The target is an antitoxin from Enterobacterales, possibly a single domain of it, and the binder is a 94-residue minibinder. Every structure and outcome here reflects how a prediction model sees the interface, and none is a laboratory measurement.

Target sequence: MNSFTASEAKVQFGELISQAMREPVSITKNGRPKVVVMSWEDYNEIEALKLRYLRATLAHSIAQAERGELHDIDDVFSELTPDELSKAGKNQG

Starting design: MEITFPLGSGTVIVRLSRDGRTAELQLNNVSEEDRERVLRRARRLVERAPDVTMRVREVGDSVVIELEANGSSRRFYVVLMELVEDIVERRVRQ

Structure prediction before any mutation:
Amino acid sequence: MNSFTASEAKVQFGELISQAMREPVSITKNGRPKVVVMSWEDYNEIEALKLRYLRATLAHSIAQAERGELHDIDDVFSELTPDELSKAGKNQG
Amino acid sequence: MEITFPLGSGTVIVRLSRDGRTAELQLNNVSEEDRERVLRRARRLVERAPDVTMRVREVGDSVVIELEANGSSRRFYVVLMELVEDIVERRVRQ
């Protein structure tokens, strides 16, 4: 990531904007990054990614809930075997 | 889970409980117009979802919309997602 000091950003504001339109740029203070400048387009893409993440999370949760319900239904009908039914008819007592 | 989206001059924080049956939308520093729009949309969605409960409370200058699933998780997630999409997509498409 390209960077500007706060002083450089002040003096070279036009160049800062031009660079930020191509890729994010950091502004440093005391040698440490403090602020990021990015294009409006990049900002909106980040927001769109957050929404897609939420959508994917909820879709996964819905699919899990539906599989749980179907699994429980299938389990109810698998408890009896033909052998068990035959043995029940055989004992008279 | 907690995700923050911008809304006008403020923010909306979306929280989903660990058991997936409760969600909160906390509106911070939101204009009255945006606040009313979000509340109106939430009420309309919940009216069509009888197994979802909505509570609205004020915490300081923030408004918290709490949604709770009392039945199927599917309908609860649909309501939550439609509300969040309405908030975010209008913001993104300005």

The binder lays its first strand and second helix against a helical stretch of the target. On the strand, M1, I3 and F5 cover a patch formed by target K50, L51, Y53, L54 and T57, while T4 makes a backbone hydrogen bond to target K50 and P6 rests against target E47. On the helix, Y77, L80, M81 and V84 meet a surface centered on target L54 and L58, joined by L16 from the second strand. Binder R74 and E85 form salt bridges with target E66 and R55, respectively.

All replacements are in the binder. Each trial is built on and compared with the parent sequence, the best design up to that point.

## Trial 1

T4->E + P6->Y + V92->Y leaves predicted binding about the same. E4 keeps the hydrogen bond to target K50, as suits a backbone interaction. Y6 lies against target Y43 and makes backbone hydrogen bonds to Y43 and E47, while Y92 meets target N44 and E47 where valine only grazed N44. The added contacts bring no net gain, and the parent sequence stays.

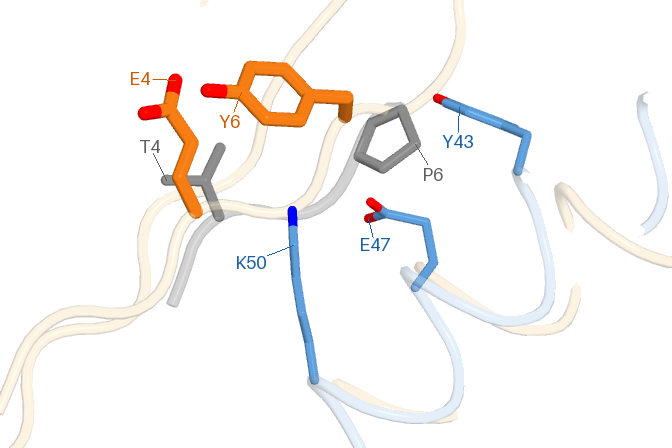
P6->Y and T4->E near target Y43, E47 and K50, with old side chains in gray, new ones in orange and target residues in blue. Here and below, any dashes link polar atoms that lie close in one sampled model; the text counts only contacts that most of the models share.

## Trial 2

I3->W + T4->W + M81->D is predicted to impair binding and is dropped. The variant has no reliable placement, so only the old contacts offer clues. M81 lay among target L51, L54, R55 and L58, a largely nonpolar setting likely to disfavor a short, charged aspartate. Tryptophan may also crowd the space I3 filled beside target K50, Y53 and L54.

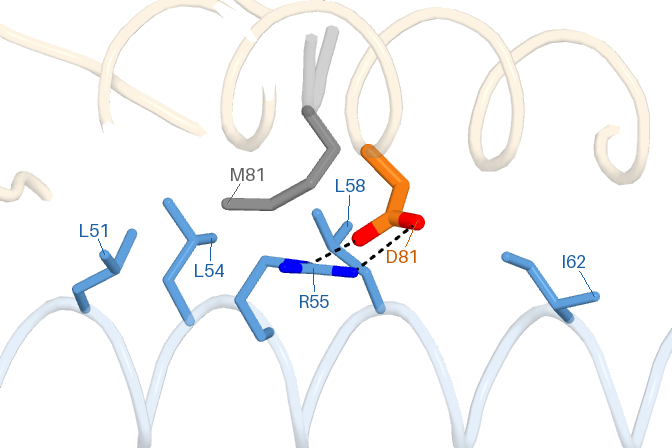
M81->D with target L51, L54, R55, L58 and I62.

## Trial 3

With I3->R + P6->K, binding is predicted to diminish, and the parent sequence is kept. The pose becomes uncertain. Lysine at position 6 might seem to suit target E47, but arginine at position 3 brings positive charge to target L54 and close to K50, a plausible cost.

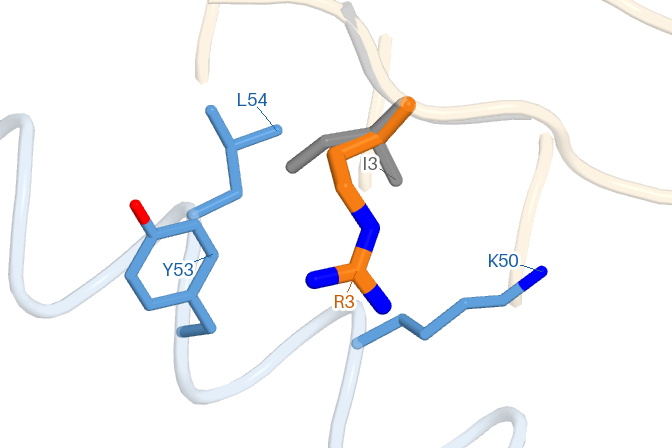
I3->R laid onto the parent pose beside target K50, Y53 and L54.

## Trial 4

M1->L + R74->A + E85->L is predicted to impair binding and is not retained. No dependable pose emerges. The replacements remove both salt bridges, to target E66 and R55, and put a branched side chain where flexible methionine met target Y53, L54 and T57. Any of these could contribute.

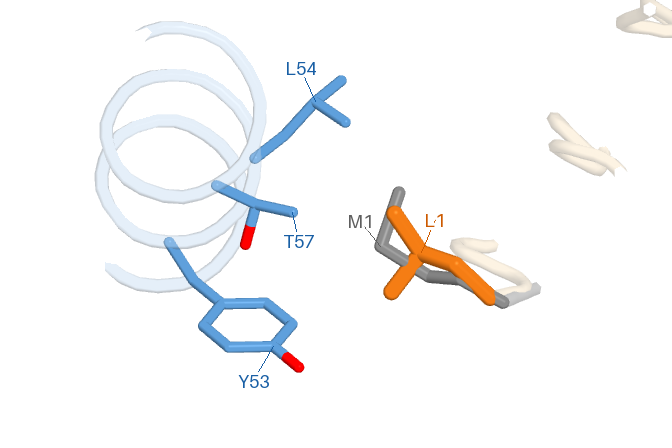
M1->L laid onto the parent pose by target Y53, L54 and T57.

## Trial 5

T4->S + Y77->H has little effect on predicted binding, so the parent sequence stands. S4 preserves the backbone bond to target K50. The smaller H77 still touches target L58 and I62 but loses S61, suggesting that tyrosine's full reach is dispensable. Elsewhere, binder R91 gains a salt bridge to target E47 as P6 loses contact with that residue.

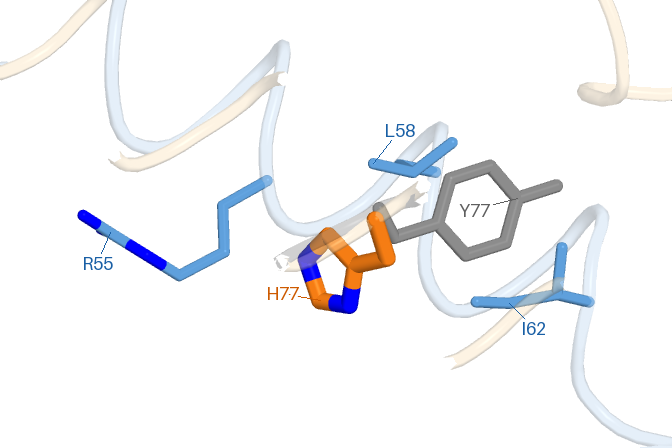
Y77->H with target R55, L58 and I62.

## Trial 6

V64->T + R74->G is predicted to leave binding essentially unchanged and is not adopted. Position 64 stays out of the interface. Glycine gives up the salt bridge to target E66, while binder V14 and L16 pick up contacts with target L54 and T57, respectively. That bridge appears expendable, which points toward the other replacements in trial 4.

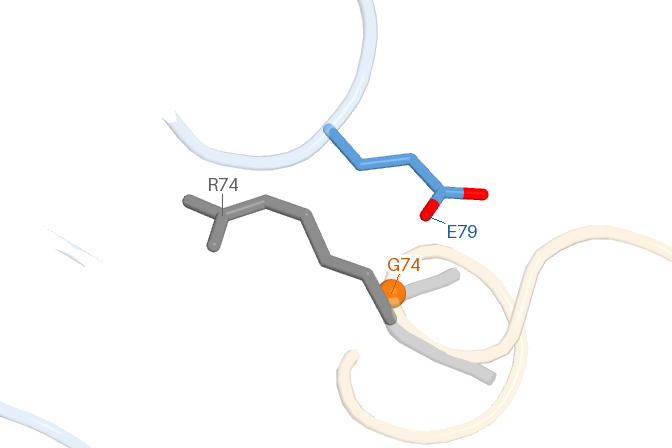
R74->G with target E79.

## Trial 7

M1->E + Y77->W is predicted to diminish binding and is discarded. The binder cannot be placed with confidence. Glutamate puts a charge where methionine covered target Y53, L54 and T57, and tryptophan may be too bulky against target L58, S61 and I62. The two effects cannot be separated.

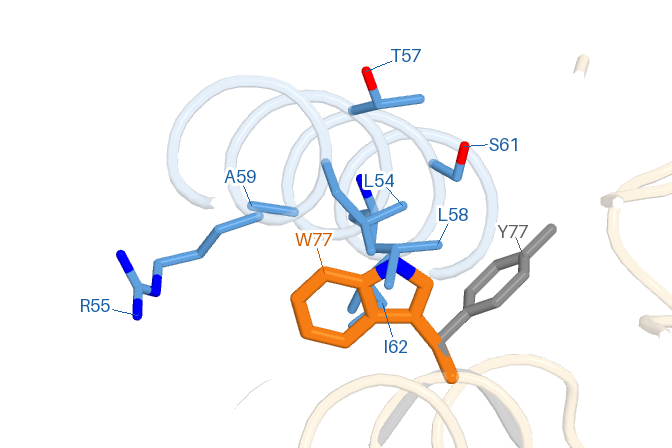
Y77->W laid onto the parent pose near target L58, S61 and I62.

## Trial 8

For Y77->F + M81->D, the prediction is impaired binding, and the parent sequence remains. The placement is again unreliable. Phenylalanine removes only a hydroxyl at a position that tolerated histidine. Aspartate among the target's leucines, shared with trial 2, is the likelier cause.

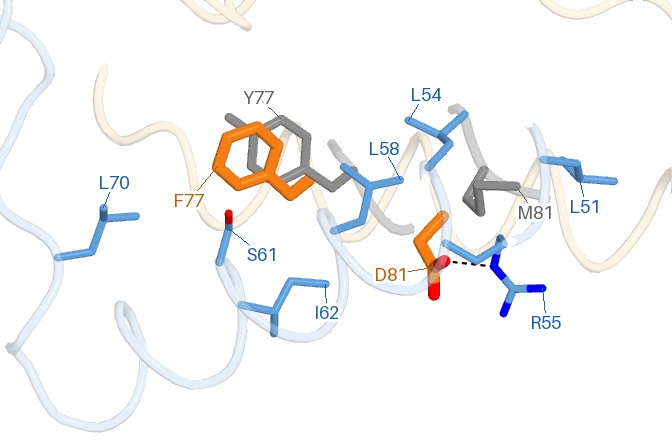
Y77->F and M81->D with target L51, L54, R55, L58, S61 and I62.

## Trial 9

F5->D + L80->M + R91->I is predicted to diminish binding and is set aside. With no trustworthy pose, the explanation is tentative. F5 covered target K50 and L51, and aspartate would trade that nonpolar surface for a charge near target E47. The change at L80, against target L58, is milder, and R91 only brushed target W40 and Y43.

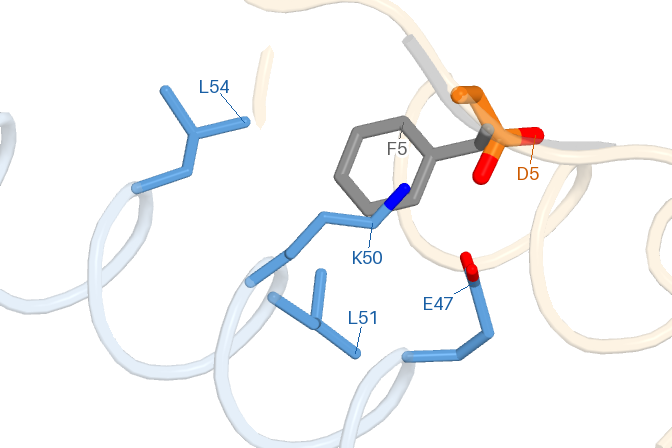
F5->D laid onto the parent pose among target E47, K50, L51 and L54.

## Trial 10

M1->L + I3->E + M81->F is predicted to impair binding, leaving the parent sequence in place. The binding mode is unresolved. Position 3 again receives a charge beside target Y53 and L54. Phenylalanine keeps position 81 nonpolar, but a rigid ring may fit between the target's leucines less well than methionine.

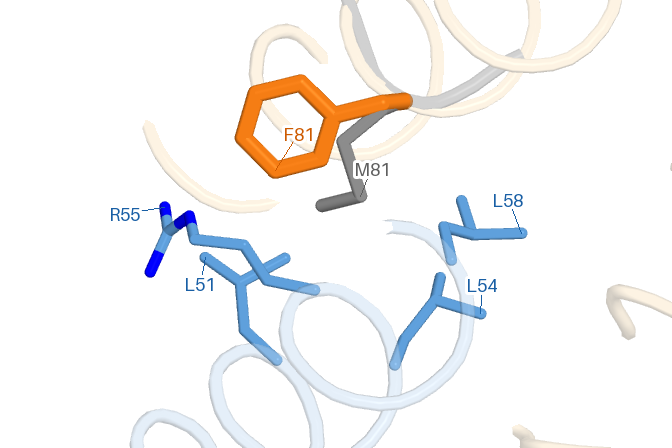
M81->F laid onto the parent pose against target L51, L54, R55 and L58.

## Trial 11

S73->I + F76->M + Y77->A is predicted to improve binding and becomes the parent sequence. Serine had no stable contact, whereas I73 lies against target S61, I62 and A65. A77 keeps only target L58 of tyrosine's partners, and position 76 remains outside the interface. Isoleucine seems to take over and extend the surface tyrosine covered, perhaps using room that alanine frees, though no replacement is tested alone.

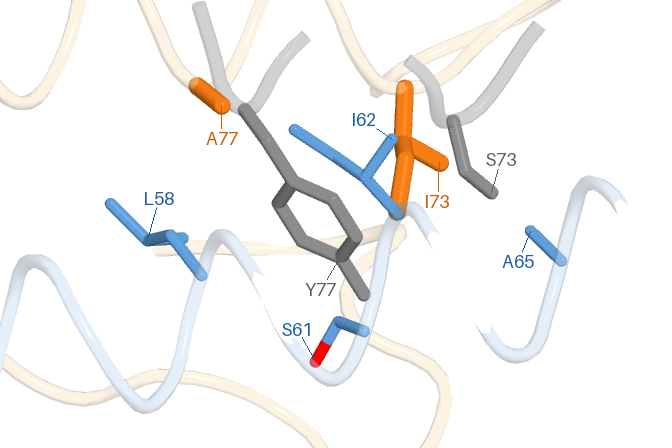
Y77->A and S73->I with target L58, S61, I62 and A65.

## Trial 12

R55->E + E68->R + R91->S makes no appreciable difference to predicted binding and is not carried forward. Binder positions 55 and 68 lie on strands with no lasting target contact. In the current parent sequence, R91 hydrogen-bonds to target N44 and touches E47. Serine loses both contacts, so they appear to matter little.

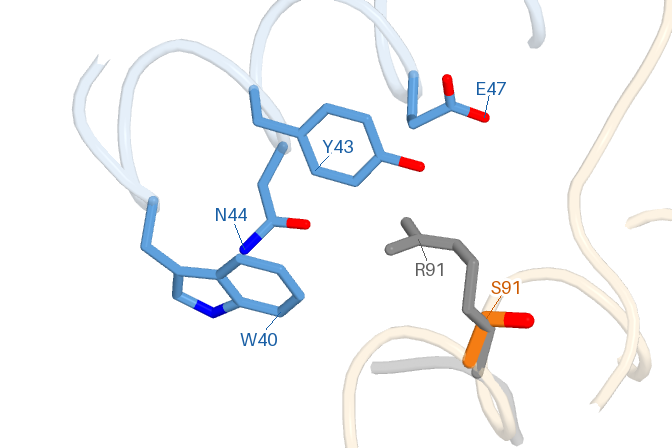
R91->S with target W40, Y43, N44 and E47.

## Trial 13

R37->Y + V78->E + V84->A + R91->S is predicted to boost binding, and all four replacements enter the parent sequence. Positions 37 and 78 make no stable target contact before or after. A84 only grazes target L51 and L54, which valine pressed against, and S91 trades arginine's contacts with target N44 and E47 for a faint touch on W40. The contacts do not explain the gain.

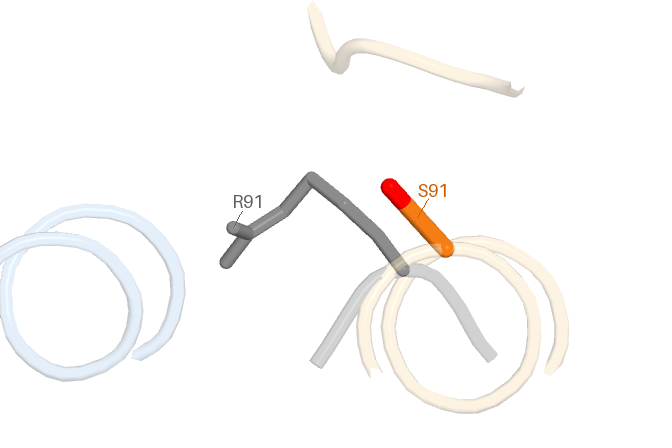
R91->S, with no target residue close enough to be drawn.

## Trial 14

I3->D + A77->V + E78->I is predicted to impair binding severely and is dropped. No convincing pose remains. Aspartate removes isoleucine's cover over target K50, Y53 and L54, echoing the earlier charged replacements there. Valine may also crowd target L58 and I62, both of which A77 now touches, while E78 had no steady partner to lose.

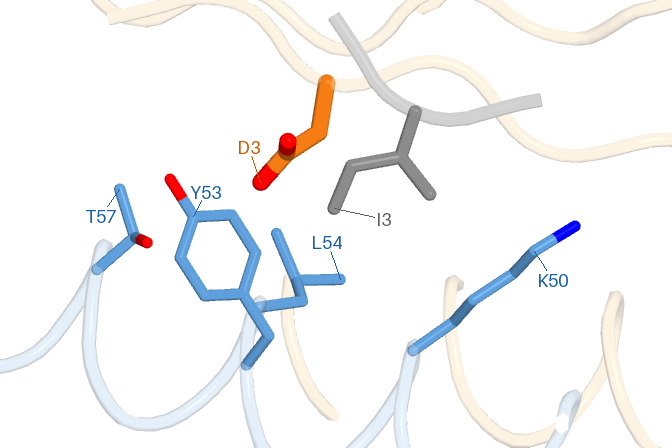
I3->D with target K50, Y53, L54 and T57.

## Trial 15

L16->Y + E78->Y is predicted to diminish binding, so the parent sequence holds. Y16 keeps the contact with target L58 and reaches S61, but binder L80 loses its own contact with L58. Position 78 stays clear of the target. The larger ring may disturb the fit around L58 more than its extra reach repays.

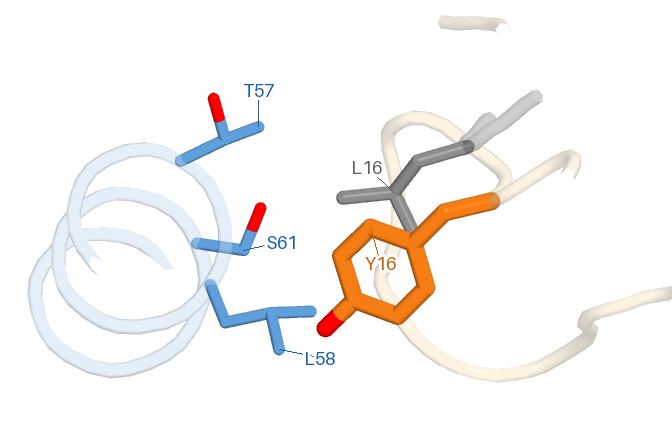
L16->Y beside target T57, L58 and S61.

## Trial 16

Under I73->Q + E82->F + E85->R + V88->I, binding is predicted to diminish sharply, and the variant is discarded. Its placement is uncertain. Glutamine puts a polar group where isoleucine covered target S61, I62 and A65, and arginine at position 85 turns the salt bridge with target R55 into a likely repulsion. V88->I adds bulk by target L51, while E82 had no stable contact.

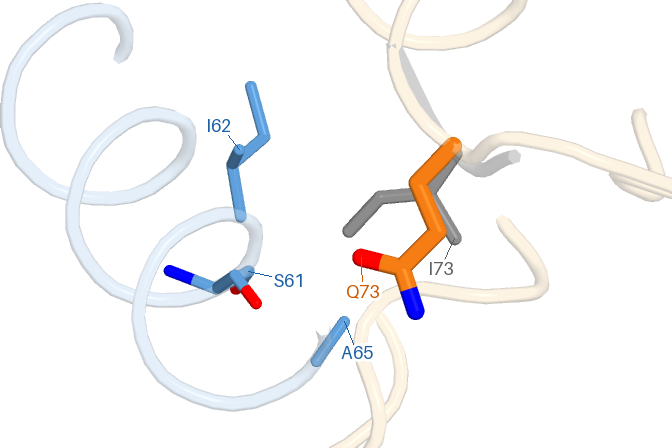
I73->Q laid onto the parent pose by target S61, I62 and A65.

## Trial 17

P6->G + V92->R is predicted to improve binding and is adopted. Proline rested against target Y43 and E47, whereas G6 makes a backbone hydrogen bond to E47. R92 keeps valine's contact with target N44 and adds a backbone hydrogen bond to W40, while binder M1 loses target Y53. Replacing proline frees a backbone NH, but Y6 also bonded to E47 in trial 1 without a net gain. Glycine's flexibility, the arginine or the changed parent sequence may therefore make the difference.

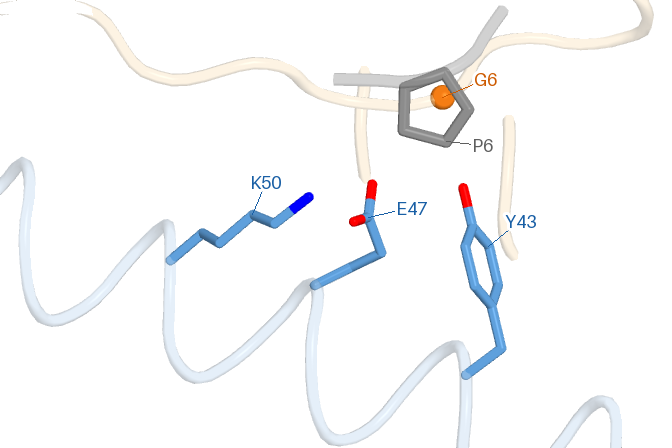
P6->G with target Y43, E47 and K50.

## The resulting design

The best design overall comes from trial 17 and carries P6->G + R37->Y + S73->I + F76->M + Y77->A + V78->E + V84->A + R91->S + V92->R. Its interface is confidently modelled, and its predicted binding is far better than that of the starting design.

Final sequence: MEITFGLGSGTVIVRLSRDGRTAELQLNNVSEEDREYVLRRARRLVERAPDVTMRVREVGDSVVIELEANGSIRRMAEVLMELAEDIVERSRRQ

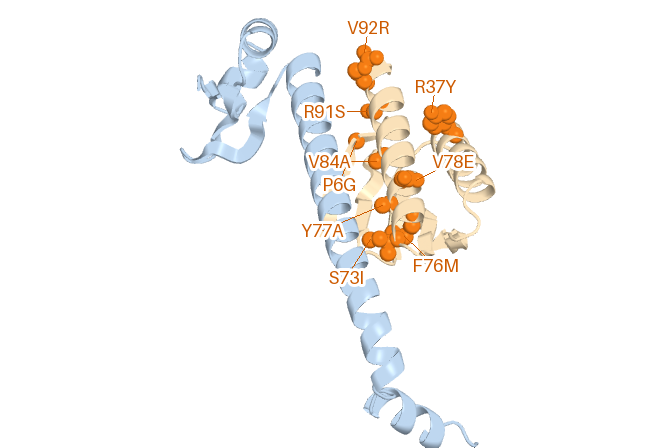
The whole final complex, with the target in pale blue, the binder in pale orange and side chains that differ from the start as orange spheres.

## What this target wants

The predictions favor well-fitted nonpolar side chains along target L51, L54, L58 and I62. Binder M1, I3 and F5 supply these from the first strand, supported by L16, L80, M81 and V88. Farther along the target helix, they favor isoleucine at binder position 73, reaching target A65, together with a small alanine at 77.

Around this core, the favored design has backbone hydrogen bonds from positions 4, 6 and 92 to target K50, E47 and W40, respectively, with glycine at 6 and arginine at 92. Position 4 accepts threonine, serine or glutamate. An acidic residue at 85, paired with target R55, looks worth keeping, whereas the arginines at 74 and 91 appear dispensable.

The predictions disfavor variants with a charge at binder position 1, 3, 5 or 81, a larger aromatic ring at 3, 16, 77 or 81, glutamine at 73 or a positive charge at 85. Since every trial combines replacements, these preferences are inferences, best supported where the pattern recurs, as at I3 and M81.